Mutation trials on a minibinder against a Pseudoalteromonas DUF3718 protein

The target was a DUF3718 domain-containing protein from Pseudoalteromonas.

Target sequence: MKIAATLLLSPLLLATSLSATAGNVEFVAADNSVATQLCVAVGTNHRLTLIKELQDHRISRAIVADKLVCNDMTVPQFAKKFALHKTARLLKIDFTTDTSIRDIAMTDSKQAVVVSGSR

Starting binder sequence: DREAFARVRRRYFRLRRSPGYDPGDPLIAAVANMHEMNEMLDDLLDEMDAKEEAGEMTPEDRRDLRDYKEQFRKDLRIFRRLVREAEAQQ

The two are predicted to dock like this:
Amino acid sequence: MKIAATLLLSPLLLATSLSATAGNVEFVAADNSVATQLCVAVGTNHRLTLIKELQDHRISRAIVADKLVCNDMTVPQFAKKFALHKTARLLKIDFTTDTSIRDIAMTDSKQAVVVSGSR
Amino acid sequence: DREAFARVRRRYFRLRRSPGYDPGDPLIAAVANMHEMNEMLDDLLDEMDAKEEAGEMTPEDRRDLRDYKEQFRKDLRIFRRLVREAEAQQ
């Protein structure tokens, strides 16, 4: 009879998103280091998020592209594995389409991936 | 917007040559930030032009471009303020 159930579900179930999301993958920081924060920012596949982290830490795009390691992968490998086209392009990383990357990206569920960065 | 940055950057370089100017760290950092923001805008515009020509431009792409331009304008306003403050100290 009453279709007012909408009020119970909307306001009280506000989801606070504290993690980075990129397609079907959500990256969760393993620690608070600058390297890990940059890896999470790359993983967002959101240009402005990565730009802000670069500015906050005063790190060049070249340092990230050439020196940063995310989960034991170089940033080009990390971006290619997770199809992070927008942040990779910002970093001037060129990668070709890879069929195996497509297979990984075809996973049906959102997955949380813990990320740890190092130099 | 890039033309506006170029005008303000030229004012900074004139200011930098002025007698008594301290090449203070905040303005140098702001110039580097604006230079990087401008290069990233150039790269984004080239990408969006290619997508537009190919008929692949999406509503998400248009939103991303709009959001970046807004951030660029915000950073440029801060940079303009820093230059004006440095000029007032002359």
């Amino acid at each position: 009879m009453k279709i007012a159930a909408t009020l119970l579900l909307s306001p009280l179930l506000l989801a606070t998103s504290l993690s980075a999301t990129a397609g079907n993958v959500e990256f969760v920081a393993a620690d608070n280091s600058v390297a890990t924060q940059l890896c999470v920012a790359v993983g967002t596949n959101h240009r402005l998020t990565l730009i802000k982290e670069l500015q906050d830490h005063r790190i060049s795009r070249a340092i990230v592209a050439d020196k940063l390691v995310c989960n034991d992968m170089t940033v080009p490998q990390f971006a290619k594995k997770f199809a992070l086209h927008k942040t990779a392009r910002l970093l001037k990383i060129d990668f070709t389409t890879d069929t195996s990357i497509r297979d990984i990206a075809m996973t049906d569920s959102k997955q949380a991936v813990v990320v740890s960065g190092s130099r | 917007d890039r033309e506006a940055f170029a005008r303000v950057r030229r004012r900074y370089f004139r200011l930098r040559r002025s007698p008594g100017y301290d090449p203070g760290d905040p303005l140098i950092a702001a110039v580097a930030n604006m230079h990087e923001m401008n290069e990233m805008l150039d790269d984004l515009l080239d990408e969006m032009d290619a997508k537009e020509e190919a008929g692949e431009m999406t509503p998400e792409d248009r939103r991303d471009l709009r959001d970046y331009k807004e951030q660029f304008r915000k950073d440029l306003r801060i940079f303009r303020r820093l230059v004006r403050e440095a000029e007032a100290q002359q």

All structures and outcomes here were computed predictions, and none was checked by experiment.

Trial 1. Met37→Asp replaced a methionine in the binder's second helix that rested against target Ile51. The mutant scored below its parent, the starting design, and could not be placed on the target with confidence. A short, charged side chain was probably a poor partner for the nonpolar isoleucine.

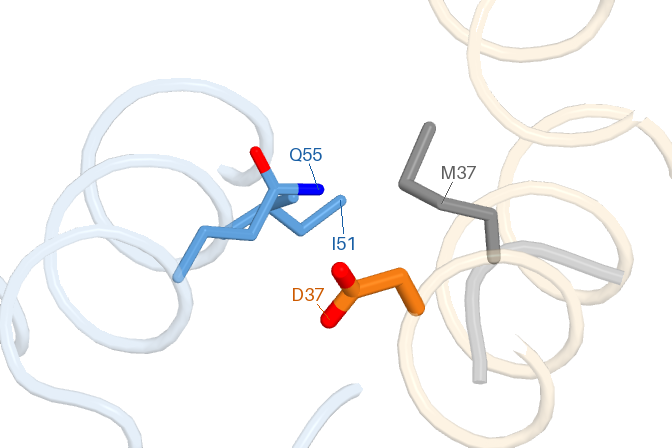
Met37→Asp with target Ile51 and Gln55, showing the old side chain in gray, the new one in orange and target residues in blue. Each close-up shows one of several predicted models, with close polar atoms joined by dashes; the text follows the consensus of the predictions, so the two can differ.

Trial 2. Asp64→Pro removed a third-helix aspartate that formed salt bridges with target Arg47 and Lys86. The mutation was predicted to be strongly deleterious, and no reliable binding mode emerged. Loss of the negative charge was a likely cause, perhaps compounded by proline's tendency to break helices.

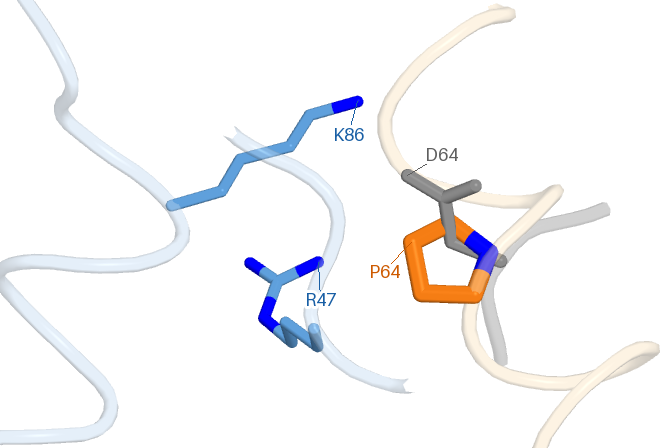
Asp64→Pro overlaid on the parent's pose, with target Arg47 and Lys86.

Trial 3. Asp43→Tyr put an aromatic ring where a second-helix aspartate had paired with target Arg61. This variant came out far behind in the prediction, and its placement was uncertain. Either the missing charge or the added bulk could have been responsible.

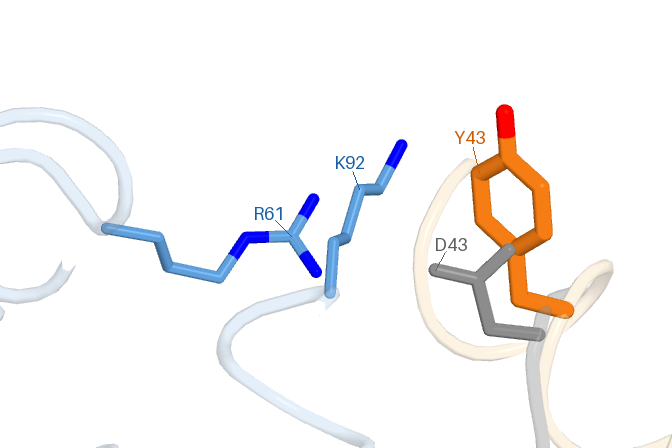
Asp43→Tyr overlaid on the parent's pose, with target Arg61 and Lys92.

Trial 4. Glu47→Thr changed a second-helix glutamate that made salt bridges to target Arg47 and Arg89 and also lay against the latter. The mutation was expected to reduce affinity, and it left the complex poorly defined. Short, neutral threonine presumably could not replace the charge pairing.

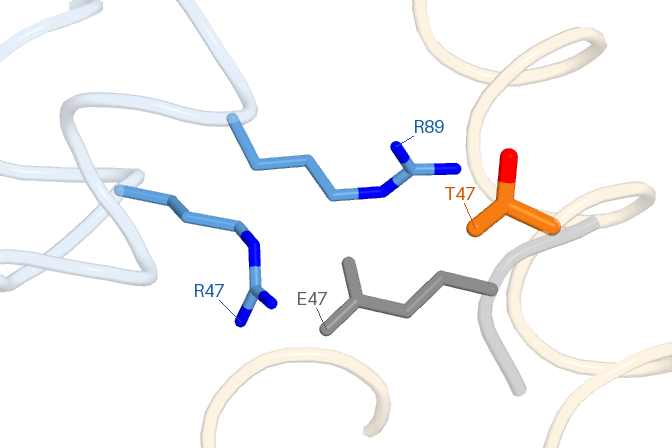
Glu47→Thr overlaid on the parent's pose, with target Arg47 and Arg89.

Trial 5. Glu39→Asp shortened a second-helix side chain that formed a salt bridge with target Arg61. The change was predicted to be neutral, and the parent was retained. Aspartate only grazed the arginine, which suggested that this bridge was dispensable, perhaps because binder Glu36 and Asp43 also paired with that residue.

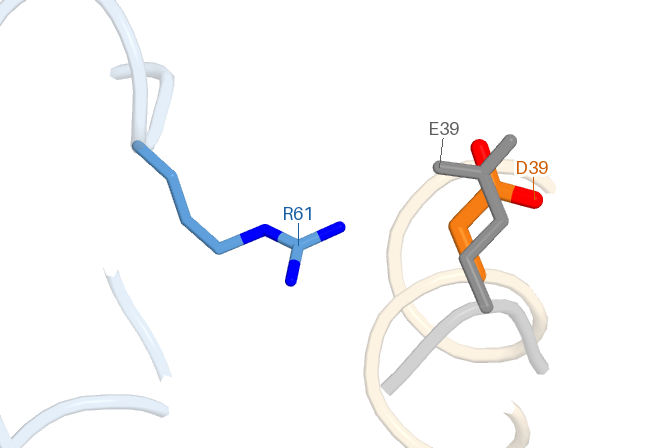
Glu39→Asp with target Arg61.

Trial 6. Asp64→Asn exchanged the acid that bridged to target Arg47 and Lys86 for an amide of similar size. The variant was far inferior by the score and had no dependable pose. Since asparagine suffered as proline had, lost charge seemed a better common explanation than backbone distortion alone.

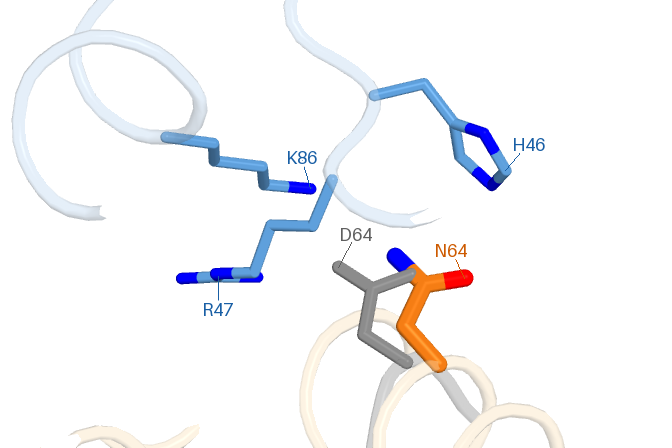
Asp64→Asn overlaid on the parent's pose, with target His46, Arg47 and Lys86.

Trial 7. Glu47→Leu substituted a hydrocarbon side chain for the glutamate paired with target Arg47 and Arg89. It scored far below the parent, with no clear docking position. Leucine suits helices well, so the likelier problem, as with threonine, was the absence of a charge to complement the arginines.

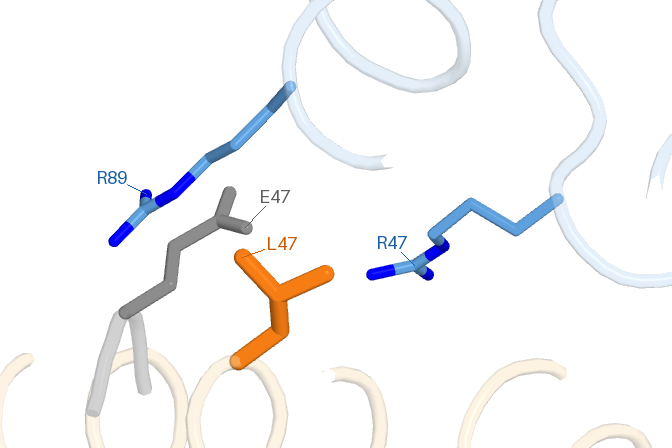
Glu47→Leu with target Arg47 and Arg89.

Trial 8. Asn33→His altered a second-helix residue that leaned on target Gln55. The mutant came out far ahead in the prediction and became the parent. His33 kept that contact, added one with target Arg58, and hydrogen-bonded to the backbone of target Leu54. Binder Glu36 gained contact with target Ser60 and a hydrogen bond to the Arg61 backbone, while binder Met37 reached target Leu54. Binder Glu47 no longer lay against target Arg89, and binder Asp64 lost its bridge to target Lys86. The larger, polar ring probably seated this part of the helix more closely, outweighing those losses.

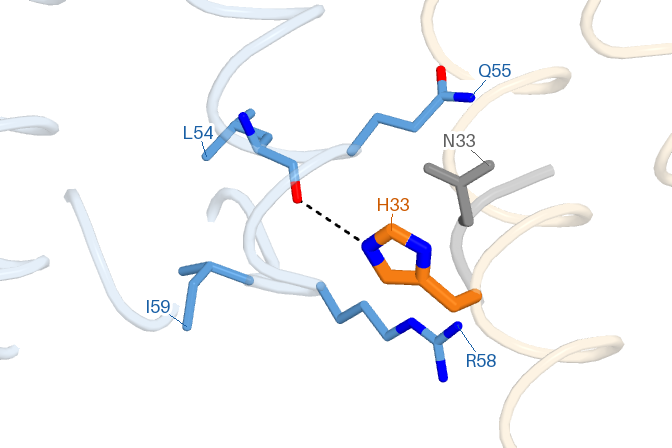
Asn33→His with target Leu54, Gln55, Arg58 and Ile59, the earlier binder overlaid on the new pose.

Trial 9. Glu56→Thr changed a binder loop residue that had no persistent contact with the target. The mutation was expected to reduce affinity sharply. Threonine made no lasting contact either, but binder His33 lost its hydrogen bond to target Leu54 and its contact with Arg58, and binder Met37 parted from Leu54. New interactions, including salt bridges from binder Asp43 to target Arg61 and Lys92, apparently did not compensate. The loop may have influenced how the helices sat.

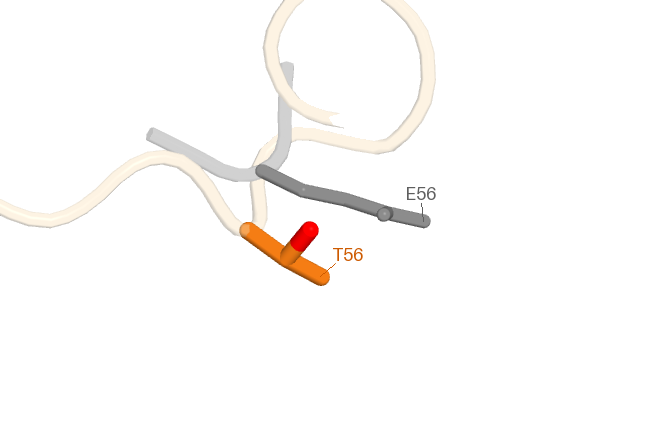
Glu56→Thr with the parent overlaid on the new pose and no target residue close enough to draw.

Trial 10. Leu45→Ile moved the branch point of a second-helix side chain that did not steadily touch the target. The result was far inferior by the score. Ile45 also stayed out of the interface, but the binder shifted. Despite gains elsewhere, binder His33 lost its hold on target Leu54 and Arg58, and binder Glu36 left target Ser60. Altered packing within the binder may have caused the shift.

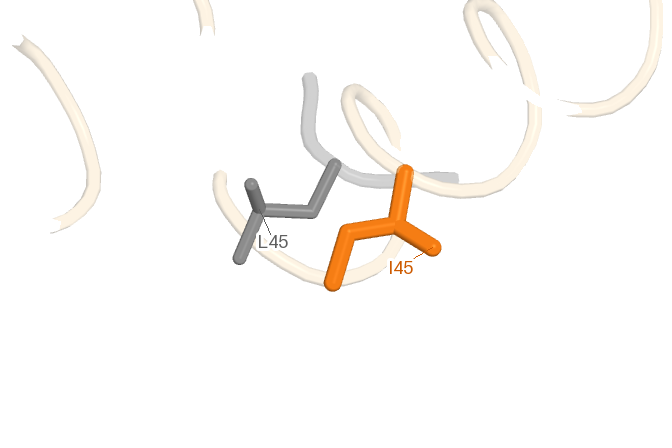
Leu45→Ile with the parent overlaid on the new pose and no target residue within drawing range.

Trial 11. Glu60→Trp placed a large aromatic group in the third helix. This glutamate had bridged to target Lys86 in the starting design but had no stable partner in the current parent. The mutation was predicted to be highly deleterious, and the binding mode was unresolved. The parent's contacts did not explain the result.

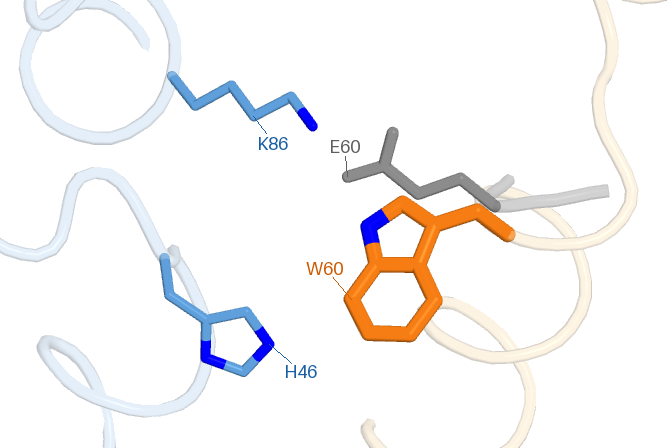
Glu60→Trp overlaid on the parent's pose, with target His46 and Lys86.

Trial 12. Ile78→Met replaced a third-helix residue that only brushed target Gln55. The mutant scored far below the parent. Methionine made no consistent target contact, while binder Glu47 settled against target Arg89 again. These small differences did not account for so large a drop.

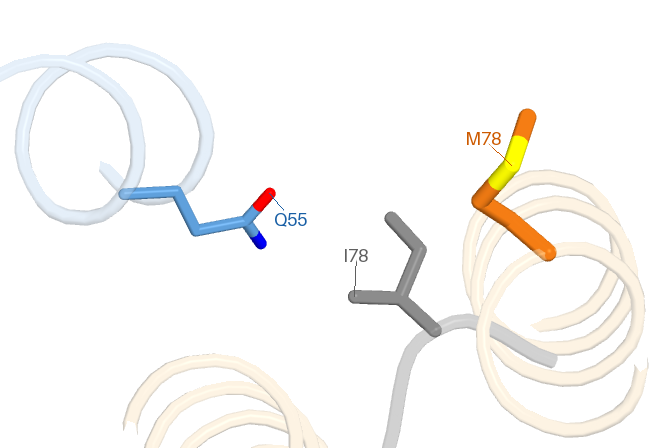
Ile78→Met with target Gln55.

Trial 13. Arg17→Ala truncated a first-helix residue with no regular partner on the target. It came out far behind in the prediction and gave no trustworthy pose. Interface contacts offered no explanation, although an effect on the binder's own fold was possible.

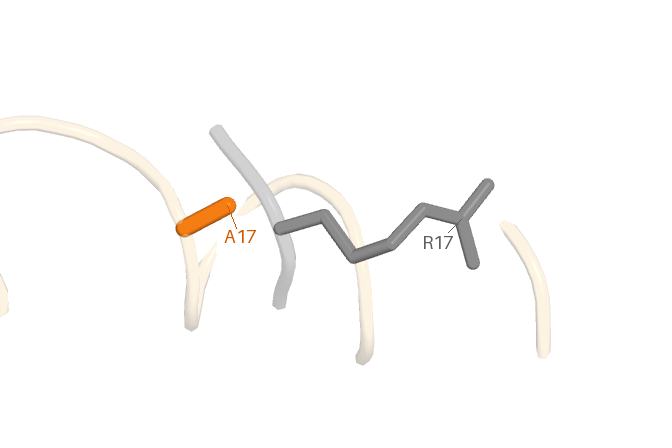
Arg17→Ala, with no target residue near enough to show.

Trial 14. Glu47→Gln swapped the carboxylate that bridged to target Arg47 for an amide. A large reduction in affinity was expected, and the binder's position became uncertain. Glutamine preserves the length and polarity of glutamate, so this result, with those for threonine and leucine, pointed to a need for the negative charge itself.

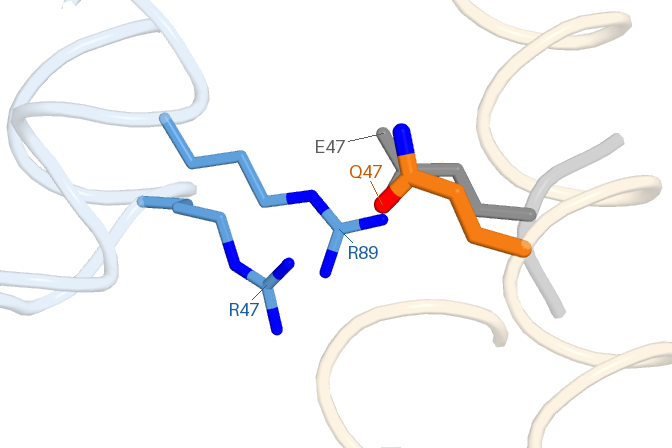
Glu47→Gln overlaid on the parent's pose, with target Arg47 and Arg89.

Trial 15. Tyr68→Gln removed a third-helix ring that lay against target Leu48. By the score, the variant was far inferior, and it could not be docked reliably. A flexible, polar glutamine probably could not cover the leucine as the broad aromatic ring had.

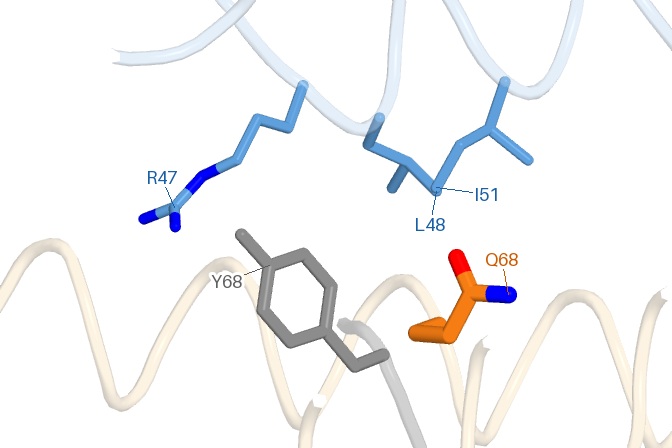
Tyr68→Gln overlaid on the parent's pose, with target Arg47, Leu48 and Ile51.

Trial 16. Met48→Ala trimmed a second-helix methionine that made no sustained target contact. The mutation was predicted to be strongly deleterious and yielded no well-defined complex. No lost contact explained this, but the methionine may have helped hold the binder's helices together.

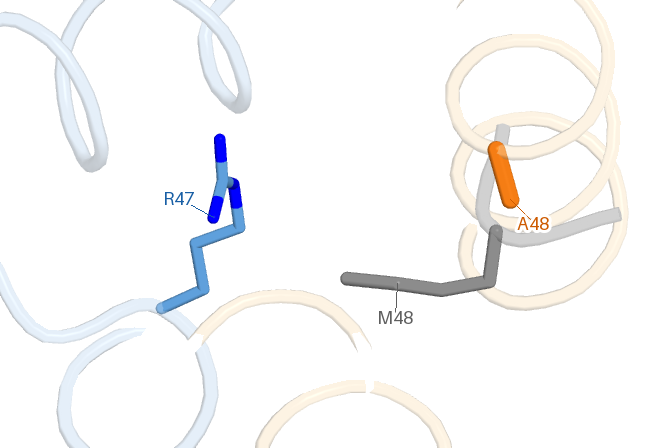
Met48→Ala with target Arg47.

Trial 17. Ala30→Arg introduced a long, basic side chain at a second-helix position that had no stable target contact. The mutant scored far above the parent and replaced it. Arg30 lay against target Arg58, bringing two positive charges close together. Arginines can associate through their flat guanidinium groups and aliphatic stems, so the added packing may have outweighed the repulsion.

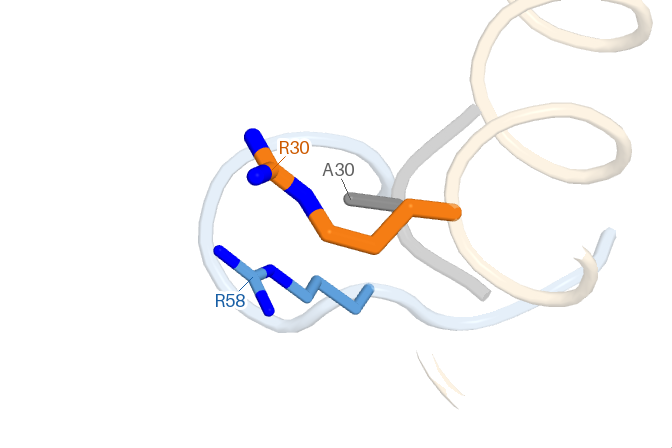
Ala30→Arg with target Arg58.

Trial 18. Met40→Leu changed a second-helix residue nestled among target Ile51, Leu54, Arg61 and Leu90. The variant came out far behind the new parent in the prediction. Leucine lost the contact with Leu54 while keeping the others. Hydrophobicity alone seemed insufficient at a site that suited methionine's reach and flexibility.

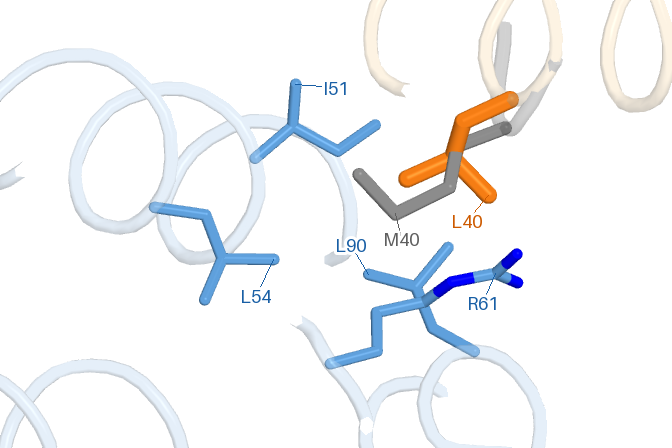
Met40→Leu with target Ile51, Leu54, Arg61 and Leu90.

Trial 19. Met37→Lys placed a positive charge where methionine now rested on target Leu54 and Gln55. The mutation was expected to reduce affinity greatly. Lysine touched target Ile51 and Gln55 but not Leu54. Binder Arg30 also separated from target Arg58, and binder His33 lost its hydrogen bond to target Leu54. New polar contacts, from binder Asp43 to target Arg61 and from binder Tyr68 to target Arg47, apparently did not offset this. Together with the aspartate result, this suggested that the site disfavored charge of either sign.

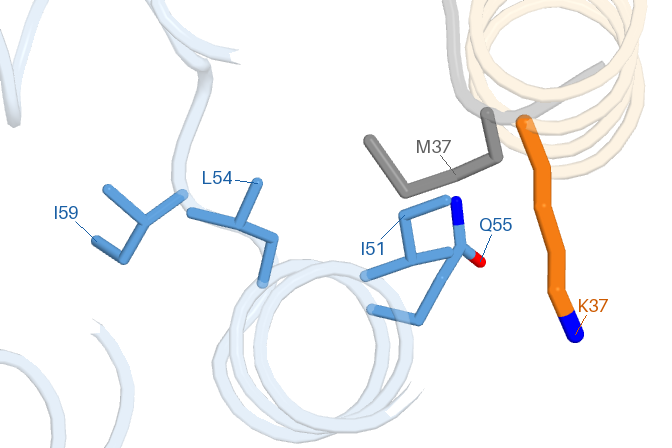
Met37→Lys with target Ile51, Leu54, Gln55 and Ile59.

The best design overall came from trial 17 and carried Asn33→His and Ala30→Arg. It scored far above the starting design, and its interface was predicted with confidence.

Final binder sequence: DREAFARVRRRYFRLRRSPGYDPGDPLIARVAHMHEMNEMLDDLLDEMDAKEEAGEMTPEDRRDLRDYKEQFRKDLRIFRRLVREAEAQQ

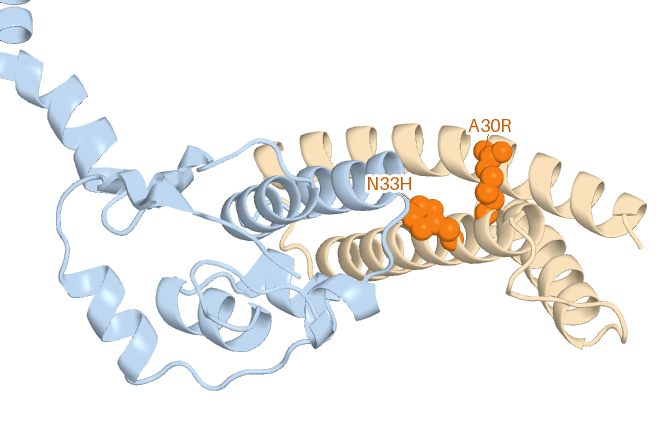
The final complex, with the target in pale blue, the binder in pale orange and the changed side chains Arg30 and His33 as orange spheres.

Against this target, the predictions favored a nonpolar center on the binder's second helix. Met37, Met40 and Leu41 together covered target Ile51, Leu54 and Leu90, and methionine was preferred to each replacement tried at positions 37 and 40. From the third helix, aromatic Tyr68 and neighboring Gln71 covered target Leu48, while binder Asp75 hydrogen-bonded to target Gln55.

At one end of this patch, the predictions favored binder His33, which in the final model hydrogen-bonded to the backbone of target Leu54 and Ile59, and binder Arg30, which lay along target Arg58. Binder Glu36 engaged both the side chain and backbone of target Arg61. At the other end, binder Leu44 rested on target Arg47, and an acid was favored at binder position 47, facing target Arg47 and Arg89. Binder Asp43 and Asp64 also mattered in the starting design, although neither was a steady contact in the final one.

The predictions disfavored replacing those acids at 43, 47 and 64 with neutral residues, putting a charge at 37, shortening Met40 or removing the ring at 68. They also penalized the mutations tried at binder positions 17, 45, 48, 56, 60 and 78, so having little or no target contact did not make a residue safe to change.